# Fitting a minibinder to an immunity protein 35 domain

How can a small helical protein hold a surface that mixes greasy side chains, exposed backbone and charges of both signs? Covering the greasy parts displaces water, but polar groups buried along the way need new partners. That is the problem posed by this site on an immunity protein 35 domain-containing protein from Actinomycetes.

Target: MISRDEADRIARDYVAREFPPMEGAEDIVIDDAATIERPYGWLFTCATATYVRTRDPDQGLAGVGPLLILREDGRLIPYTSIYTNEAALREYEQQHGVELG

Starting binder, 85 residues: PHRALLNMVASYFDPGAPPEVRRLAARALEILESGRLDKPSAHRVVNRFVYARAILMRATSDEQRRRIYEQALARFERIEREAAQ

Folding the sequences together gives this model.
Amino acid sequence: MISRDEADRIARDYVAREFPPMEGAEDIVIDDAATIERPYGWLFTCATATYVRTRDPDQGLAGVGPLLILREDGRLIPYTSIYTNEAALREYEQQHGVELG
Amino acid sequence: PHRALLNMVASYFDPGAPPEVRRLAARALEILESGRLDKPSAHRVVNRFVYARAILMRATSDEQRRRIYEQALARFERIEREAAQ
Repeated sequence: MISRDEADRIARDYVAREFPPMEGAEDIVIDDAATIERPYGWLFTCATATYVRTRDPDQGLAGVGPLLILREDGRLIPYTSIYTNEAALREYEQQHGVELG
Repeated sequence: PHRALLNMVASYFDPGAPPEVRRLAARALEILESGRLDKPSAHRVVNRFVYARAILMRATSDEQRRRIYEQALARFERIEREAAQ
């Protein structure tokens, strides 16, 4: 079992490694306010740093899908941006037979 | 394998896009079709492609496009190496 703090570190490390600051790119960060917790883990949302700072609905989307981090072992399951947060959670739950309370 | 991800990458074939976008898309498709990646690694490839494409579509110089393209290919290679471990 991992803690929420460990899950946060795993998600941030993943984004920094996969989408480092680059010339011409919006910085990609974790939008902490959008994090969804489930008994089996946490789903993190990627967003641009500008959107997180300003909450301006006209800011560009990250183009990077949600990240599920499993509580049992810290395994990271990335999803593409075609997934809403709900769709990613539903897909994981269906594939692993998870009960919803 | 990875049919939905293949369809997503294929939807980005746009004859008006910089050649680097088409070359990256073709490489991503080749990697996904190889059957060598597990599902999480395939999602990483697609996420990296979409990220690189967004930058390439806005790039203003051939040198910037070359750098972004090469960095994306290197990331694909790293994902493949990590998946093989």

Every structure and effect on binding here comes from computation, not experiment. Each candidate makes one or more swaps in the template, the best binder so far, and is compared with it.

## P40D

Does P40D help or hurt?

Prediction: It hurts. The binder's proline in helix 3 rests against target P78. With aspartate, the complex cannot be modelled reliably, so the cause is unclear. The template stays.

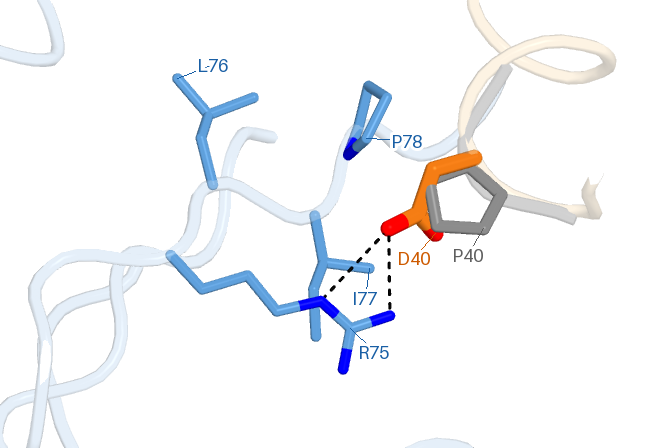
P40D near target R75, I77 and P78, with the old side chain gray, the new one orange and target residues blue. Only one of the repeated predictions is pictured each time, with dashes for its possible hydrogen bonds; the discussion ignores those that don't recur across predictions.

## Y51K

If the binder carried Y51K, would it bind more strongly?

Prediction: No, binding would weaken. The helix 3 tyrosine lies against target F19, M22 and I28 and hydrogen-bonds to the backbone of target P20. Lysine yields no trustworthy arrangement, plausibly because a flexible, charged chain suits this greasy patch poorly.

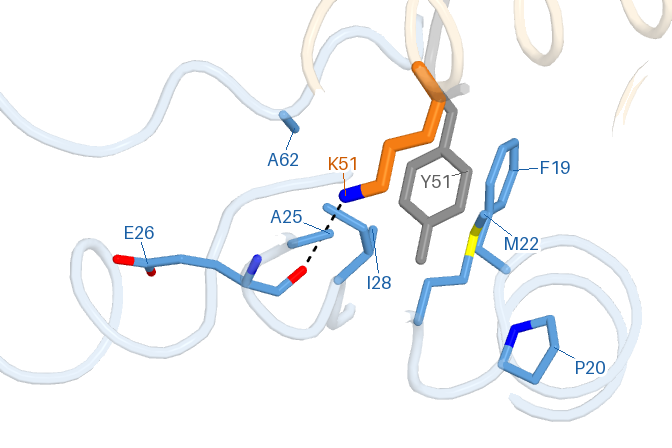
Y51K with target F19, P20, M22 and I28.

## R58K

How does R58K affect the favourability of binding?

Prediction: It is essentially unaffected. Arginine in helix 3 hydrogen-bonds to the backbone of target G24, whereas lysine finds no lasting partner. That bond seems dispensable, and the template stays.

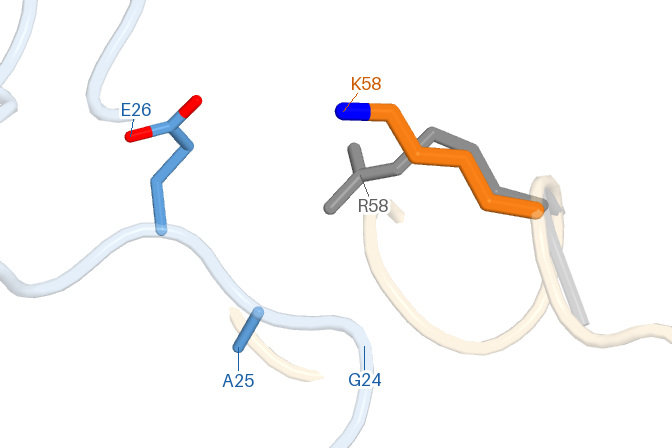
R58K with target G24, A25 and E26.

## M8N/H43Q/N47S/I55E

Could M8N/H43Q/N47S/I55E cost the binder some grip?

Prediction: Yes, the grip loosens. In the template, M8 touches target T80 and I82, and I55 touches target M22 and A25. H43 and N47 add packing and hydrogen bonds to the target's backbone at T80, G65 and Y79. The candidate has no dependable placement, and no single swap can be blamed.

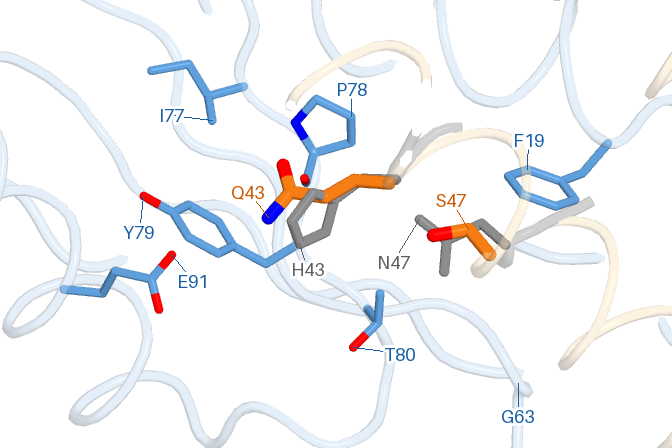
H43Q and N47S with target G63, P78, Y79 and T80.

## I68V

Is it true that I68V outperforms the template?

Prediction: No, it is on par. Both side chains reach target M22 from helix 4, so isoleucine's extra carbon apparently adds little. The template keeps I68.

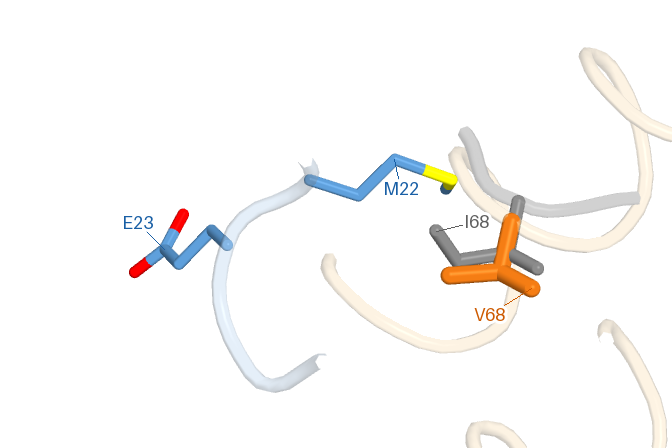
I68V with target M22 and E23.

## K39R/Y51W/I55L/Q71A

Does K39R/Y51W/I55L/Q71A help or hurt?

Prediction: It helps greatly, and all four swaps enter the template. W51 trades tyrosine's hydrogen bond to target P20 for packing against it, while still covering target F19, M22 and I28. R39 keeps the salt bridge to target E91 and adds a hydrogen bond to target Y83. L55 retains target A25 but loses M22, which position 71 only grazes before and after.

Binder N47 and R48 also reach target F19, and R48 bonds to the backbone of target E18. The broader ring is an attractive explanation, but the credit belongs to the group.

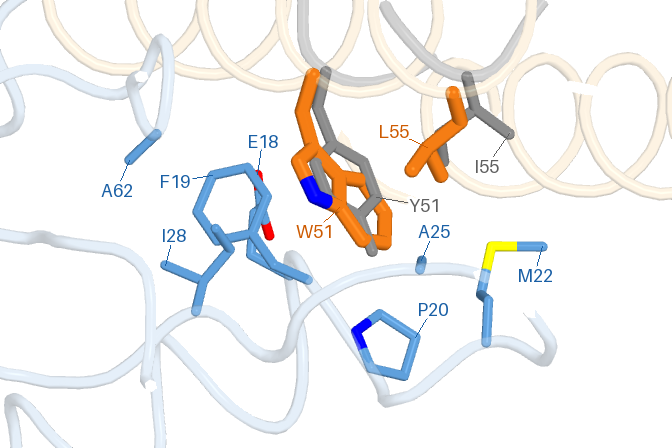
Y51W and I55L with target F19, P20, M22, A25 and I28.

## W51E

Would binding get stronger with W51E?

Prediction: No, it would become much weaker. The ring covering target F19, P20, M22 and I28 is gone, and no credible complex emerges. Together with lysine's result, this suggests that the patch disfavours either charge.

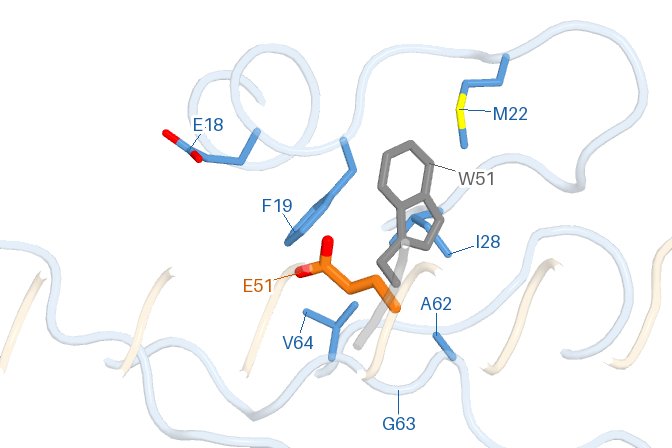
W51E with target F19, M22 and I28.

## L5N/P40L/R44F/W51L

What does L5N/P40L/R44F/W51L do to the favourability of binding?

Prediction: It falls sharply. In the template, L5 brushes target T80, P40 meets target P78, R44 forms a salt bridge with target E18, and W51 covers the greasy patch. The candidate's position is uncertain. Losing the ring or the charge could matter, but the effects cannot be separated.

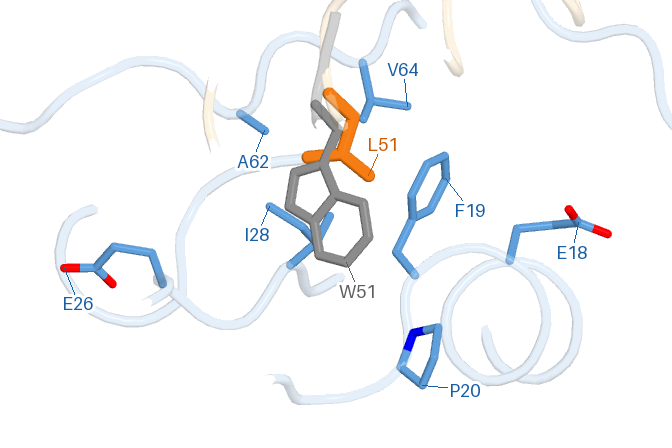
W51L with target F19, P20 and I28.

## P40D

Could P40D loosen the current template's grip?

Prediction: No, the grip tightens, and D40 joins the template. Aspartate keeps proline's contact with target P78 and adds a salt bridge to target R75. Binder R39 leaves target Y83 and E91 for the backbone of P78, where binder H43 loses a hydrogen bond.

This same swap hurts the starting design. Perhaps the salt bridge pays only once the rest of the binder is well seated.

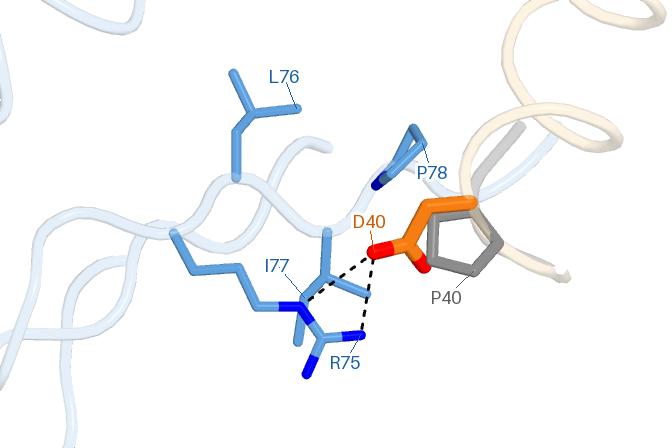
P40D with target R75, I77 and P78.

## M8F

Does M8F outperform the template?

Prediction: No, they perform alike. Either hydrophobic side chain reaches target T80 and I82 from helix 1, so the ring finds nothing new. Elsewhere, binder R67 loses a salt bridge to target E23. M8 stays.

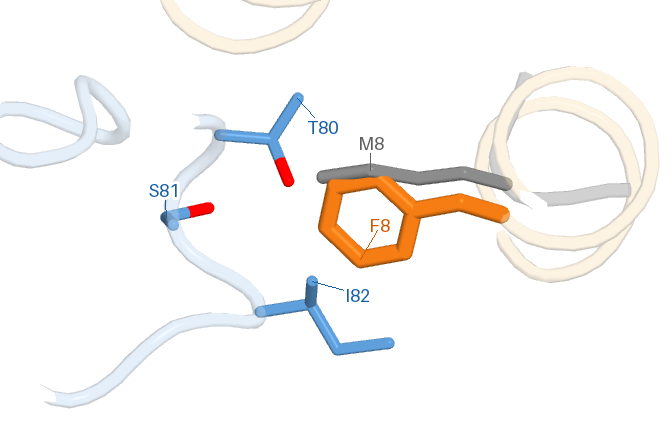
M8F with target T80, S81 and I82.

## R39E

Does R39E help or hurt?

Prediction: It hurts badly. Arginine in helix 3 donates a hydrogen bond to the backbone of target P78. Glutamate cannot, and it makes no stable contact. Repulsion from target E91, arginine's former partner, may contribute. Gains elsewhere, such as binder D40 touching target I77, do not compensate.

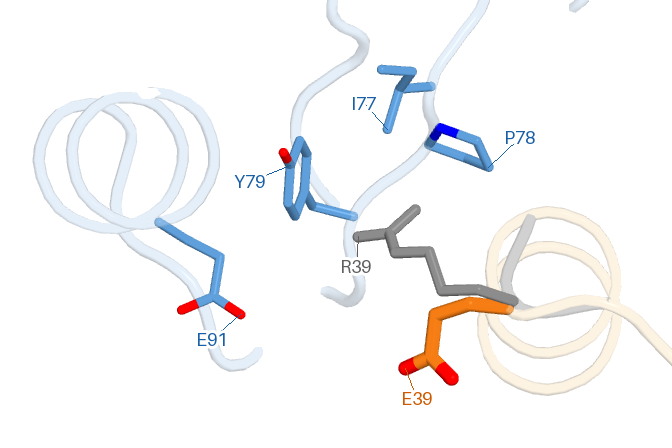
R39E with target P78, Y79 and E91.

## A54T

If the binder carried A54T, would it bind more strongly?

Prediction: Yes, and T54 enters the template. Alanine in helix 3 has no persistent partner, while threonine just reaches target L61 and A62. Binder R44 also settles against target E18. A snugger fit is possible, though such light contacts do not fully explain the gain.

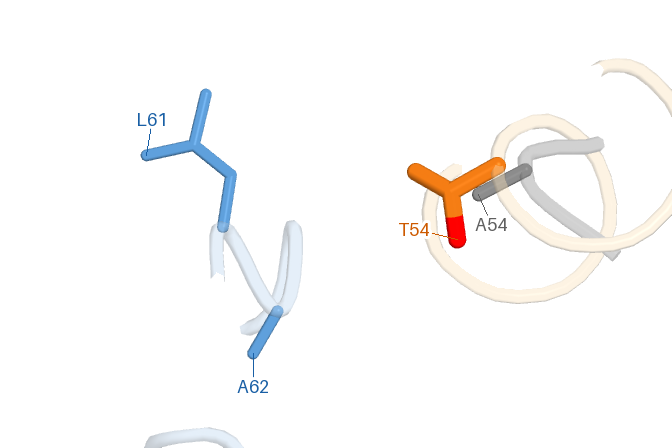
A54T with target L61 and A62.

## H43K

How does H43K affect the favourability of binding?

Prediction: It drops steeply. Histidine in helix 3 lies across target P78, Y79 and T80. Lysine loses Y79 but bonds to the backbone of P78. Meanwhile, binder R39 loses its own bond there, R44 its packing on target E18, and N47 its bond to target G65. The compact ring probably supports a network that lysine disturbs.

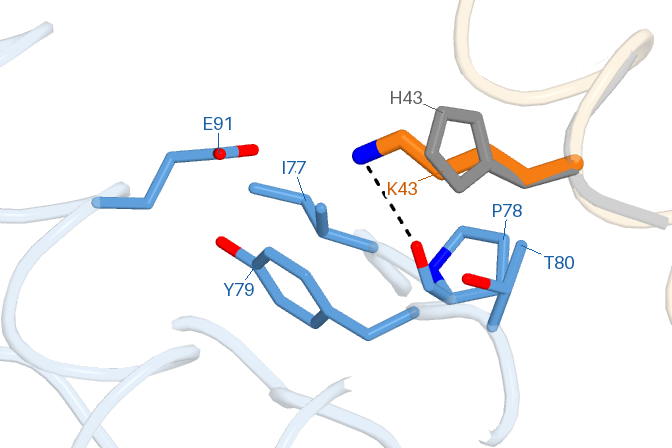
H43K with target P78, Y79 and T80.

## L55N

Could L55N cost the binder some grip?

Prediction: No, the grip stays much as before. Asparagine keeps leucine's contact with target A25 and bonds to the backbone of target E26. Binder W51 and R58 also engage E26, but W51 loses target P20. New polar bonds may merely repay the cost of shedding water. L55 stays.

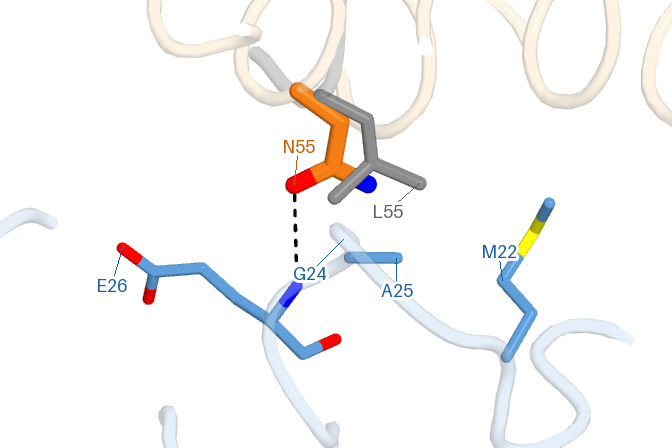
L55N with target G24, A25 and E26.

## R48I

Is R48I an improvement on the template?

Prediction: No, it is about level. Arginine in helix 3 bonds to the backbone of target E18 and touches target F19, whereas isoleucine simply leans on E18. Helix 4 contacts also shift, with A71 replacing I68 against target M22. The arginine appears replaceable, though the template keeps it.

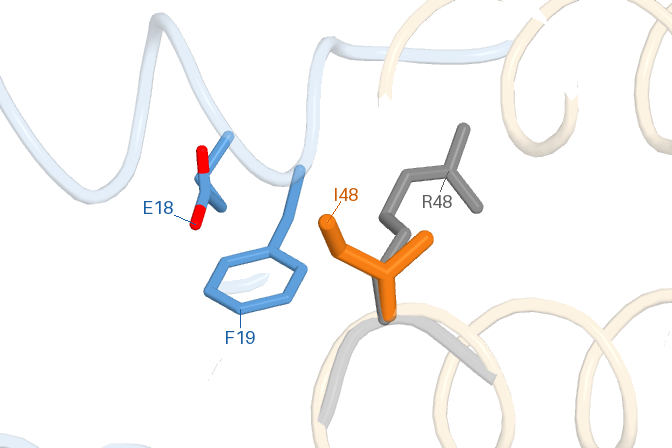
R48I with target E18 and F19.

## R44E

Does R44E help or hurt?

Prediction: It hurts greatly. Arginine in helix 3 lies against target Y14 and forms a salt bridge with target E18. Glutamate hydrogen-bonds to Y14 and touches target P78, but puts a negative charge beside E18. Turning attraction into repulsion likely outweighs those gains and binder R39's renewed bridge to target E91.

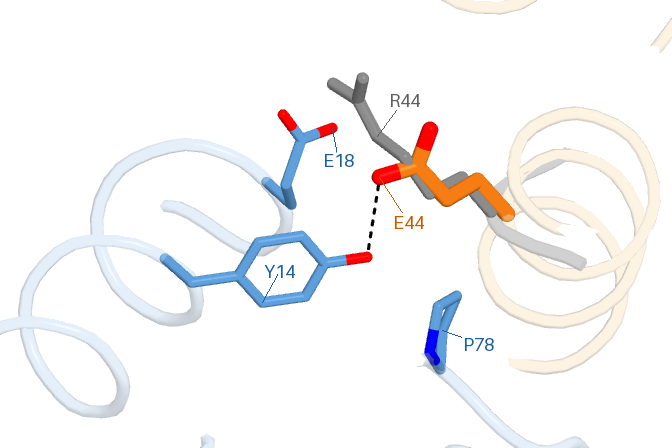
R44E with target Y14, E18 and P78.

## V50M

Would V50M strengthen binding?

Prediction: No, binding would stay about the same. Valine and methionine both rest on target G63 from helix 3, and the longer chain finds no further partner. V50 stays.

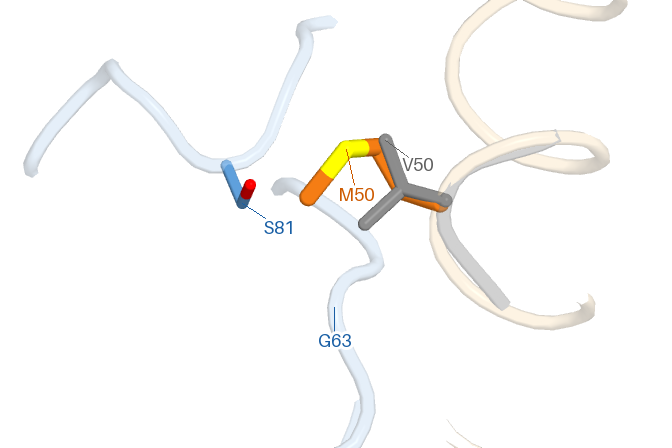
V50M with target G63 and S81.

## R44L/V50A/L55T/R67K

How does the favourability of binding respond to R44L/V50A/L55T/R67K?

Prediction: It goes far down. L44 touches target E18 and F19 but loses the salt bridge and target Y14. A50 and T55 still meet target G63 and A25 respectively, while K67 loses faint contacts with target M22 and E23. Binder W51 trades target P20 for A25. The missing bridge is a likely cause, consistent with R44E, but this candidate does not isolate it.

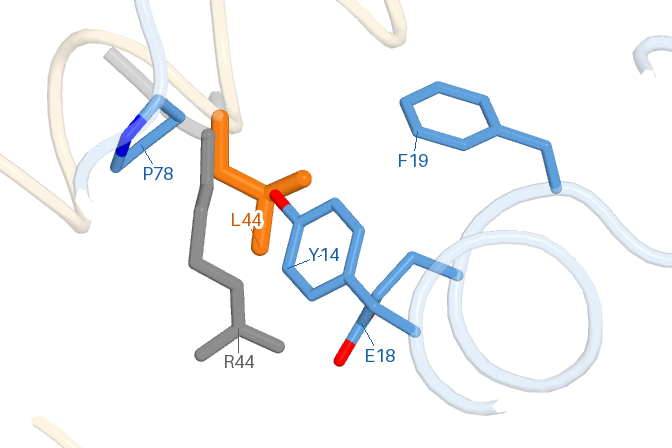
R44L with target Y14, E18 and F19.

## T54L

Could T54L loosen the grip?

Prediction: No, the grip holds about steady. Threonine skims target L61 and A62, while leucine presses on L61 alone. Both reach a loop that alanine misses, but extra bulk seems to add nothing. T54 stays.

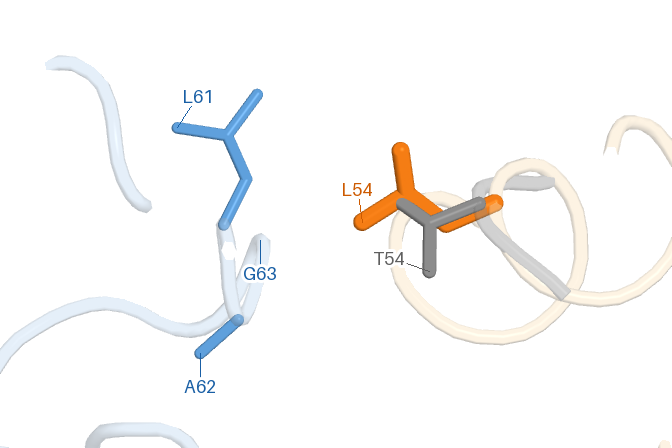
T54L with target L61, A62 and G63.

## What does this target want from a binder?

The best design carries K39R/P40D/Y51W/A54T/I55L/Q71A. It has a confidently modelled interface and is predicted to bind far better than the start.

Its sequence: PHRALLNMVASYFDPGAPPEVRRLAARALEILESGRLDRDSAHRVVNRFVWARTLLMRATSDEQRRRIYEAALARFERIEREAAQ

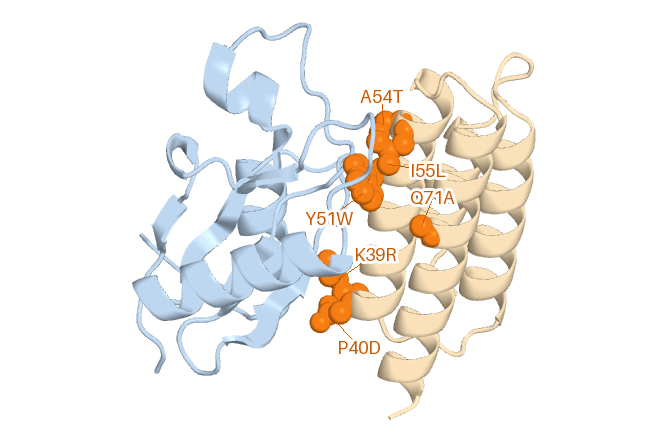
The final complex, with the target pale blue, the binder pale orange and side chains that differ from the start as orange spheres.

Helix 3 carries most of the interface. The predictions favour a large aromatic at binder position 51 over target F19, P20, M22 and I28, and histidine at 43 across target P78 to T80. They favour arginine at 44 for target E18, arginine at 39 for the backbone of target P78, and, in the improved setting, aspartate at 40 for target R75. Threonine or leucine suits 54, beside target L61. Binder N47 bonds to the target's backbone, though it is never varied alone.

Binder positions 8, 48, 50, 55, 58 and 68 tolerate the single swaps tried, without predicted gain. The choices to avoid, by these predictions, are a charge at 51, glutamate at 39 or 44, and lysine at 43.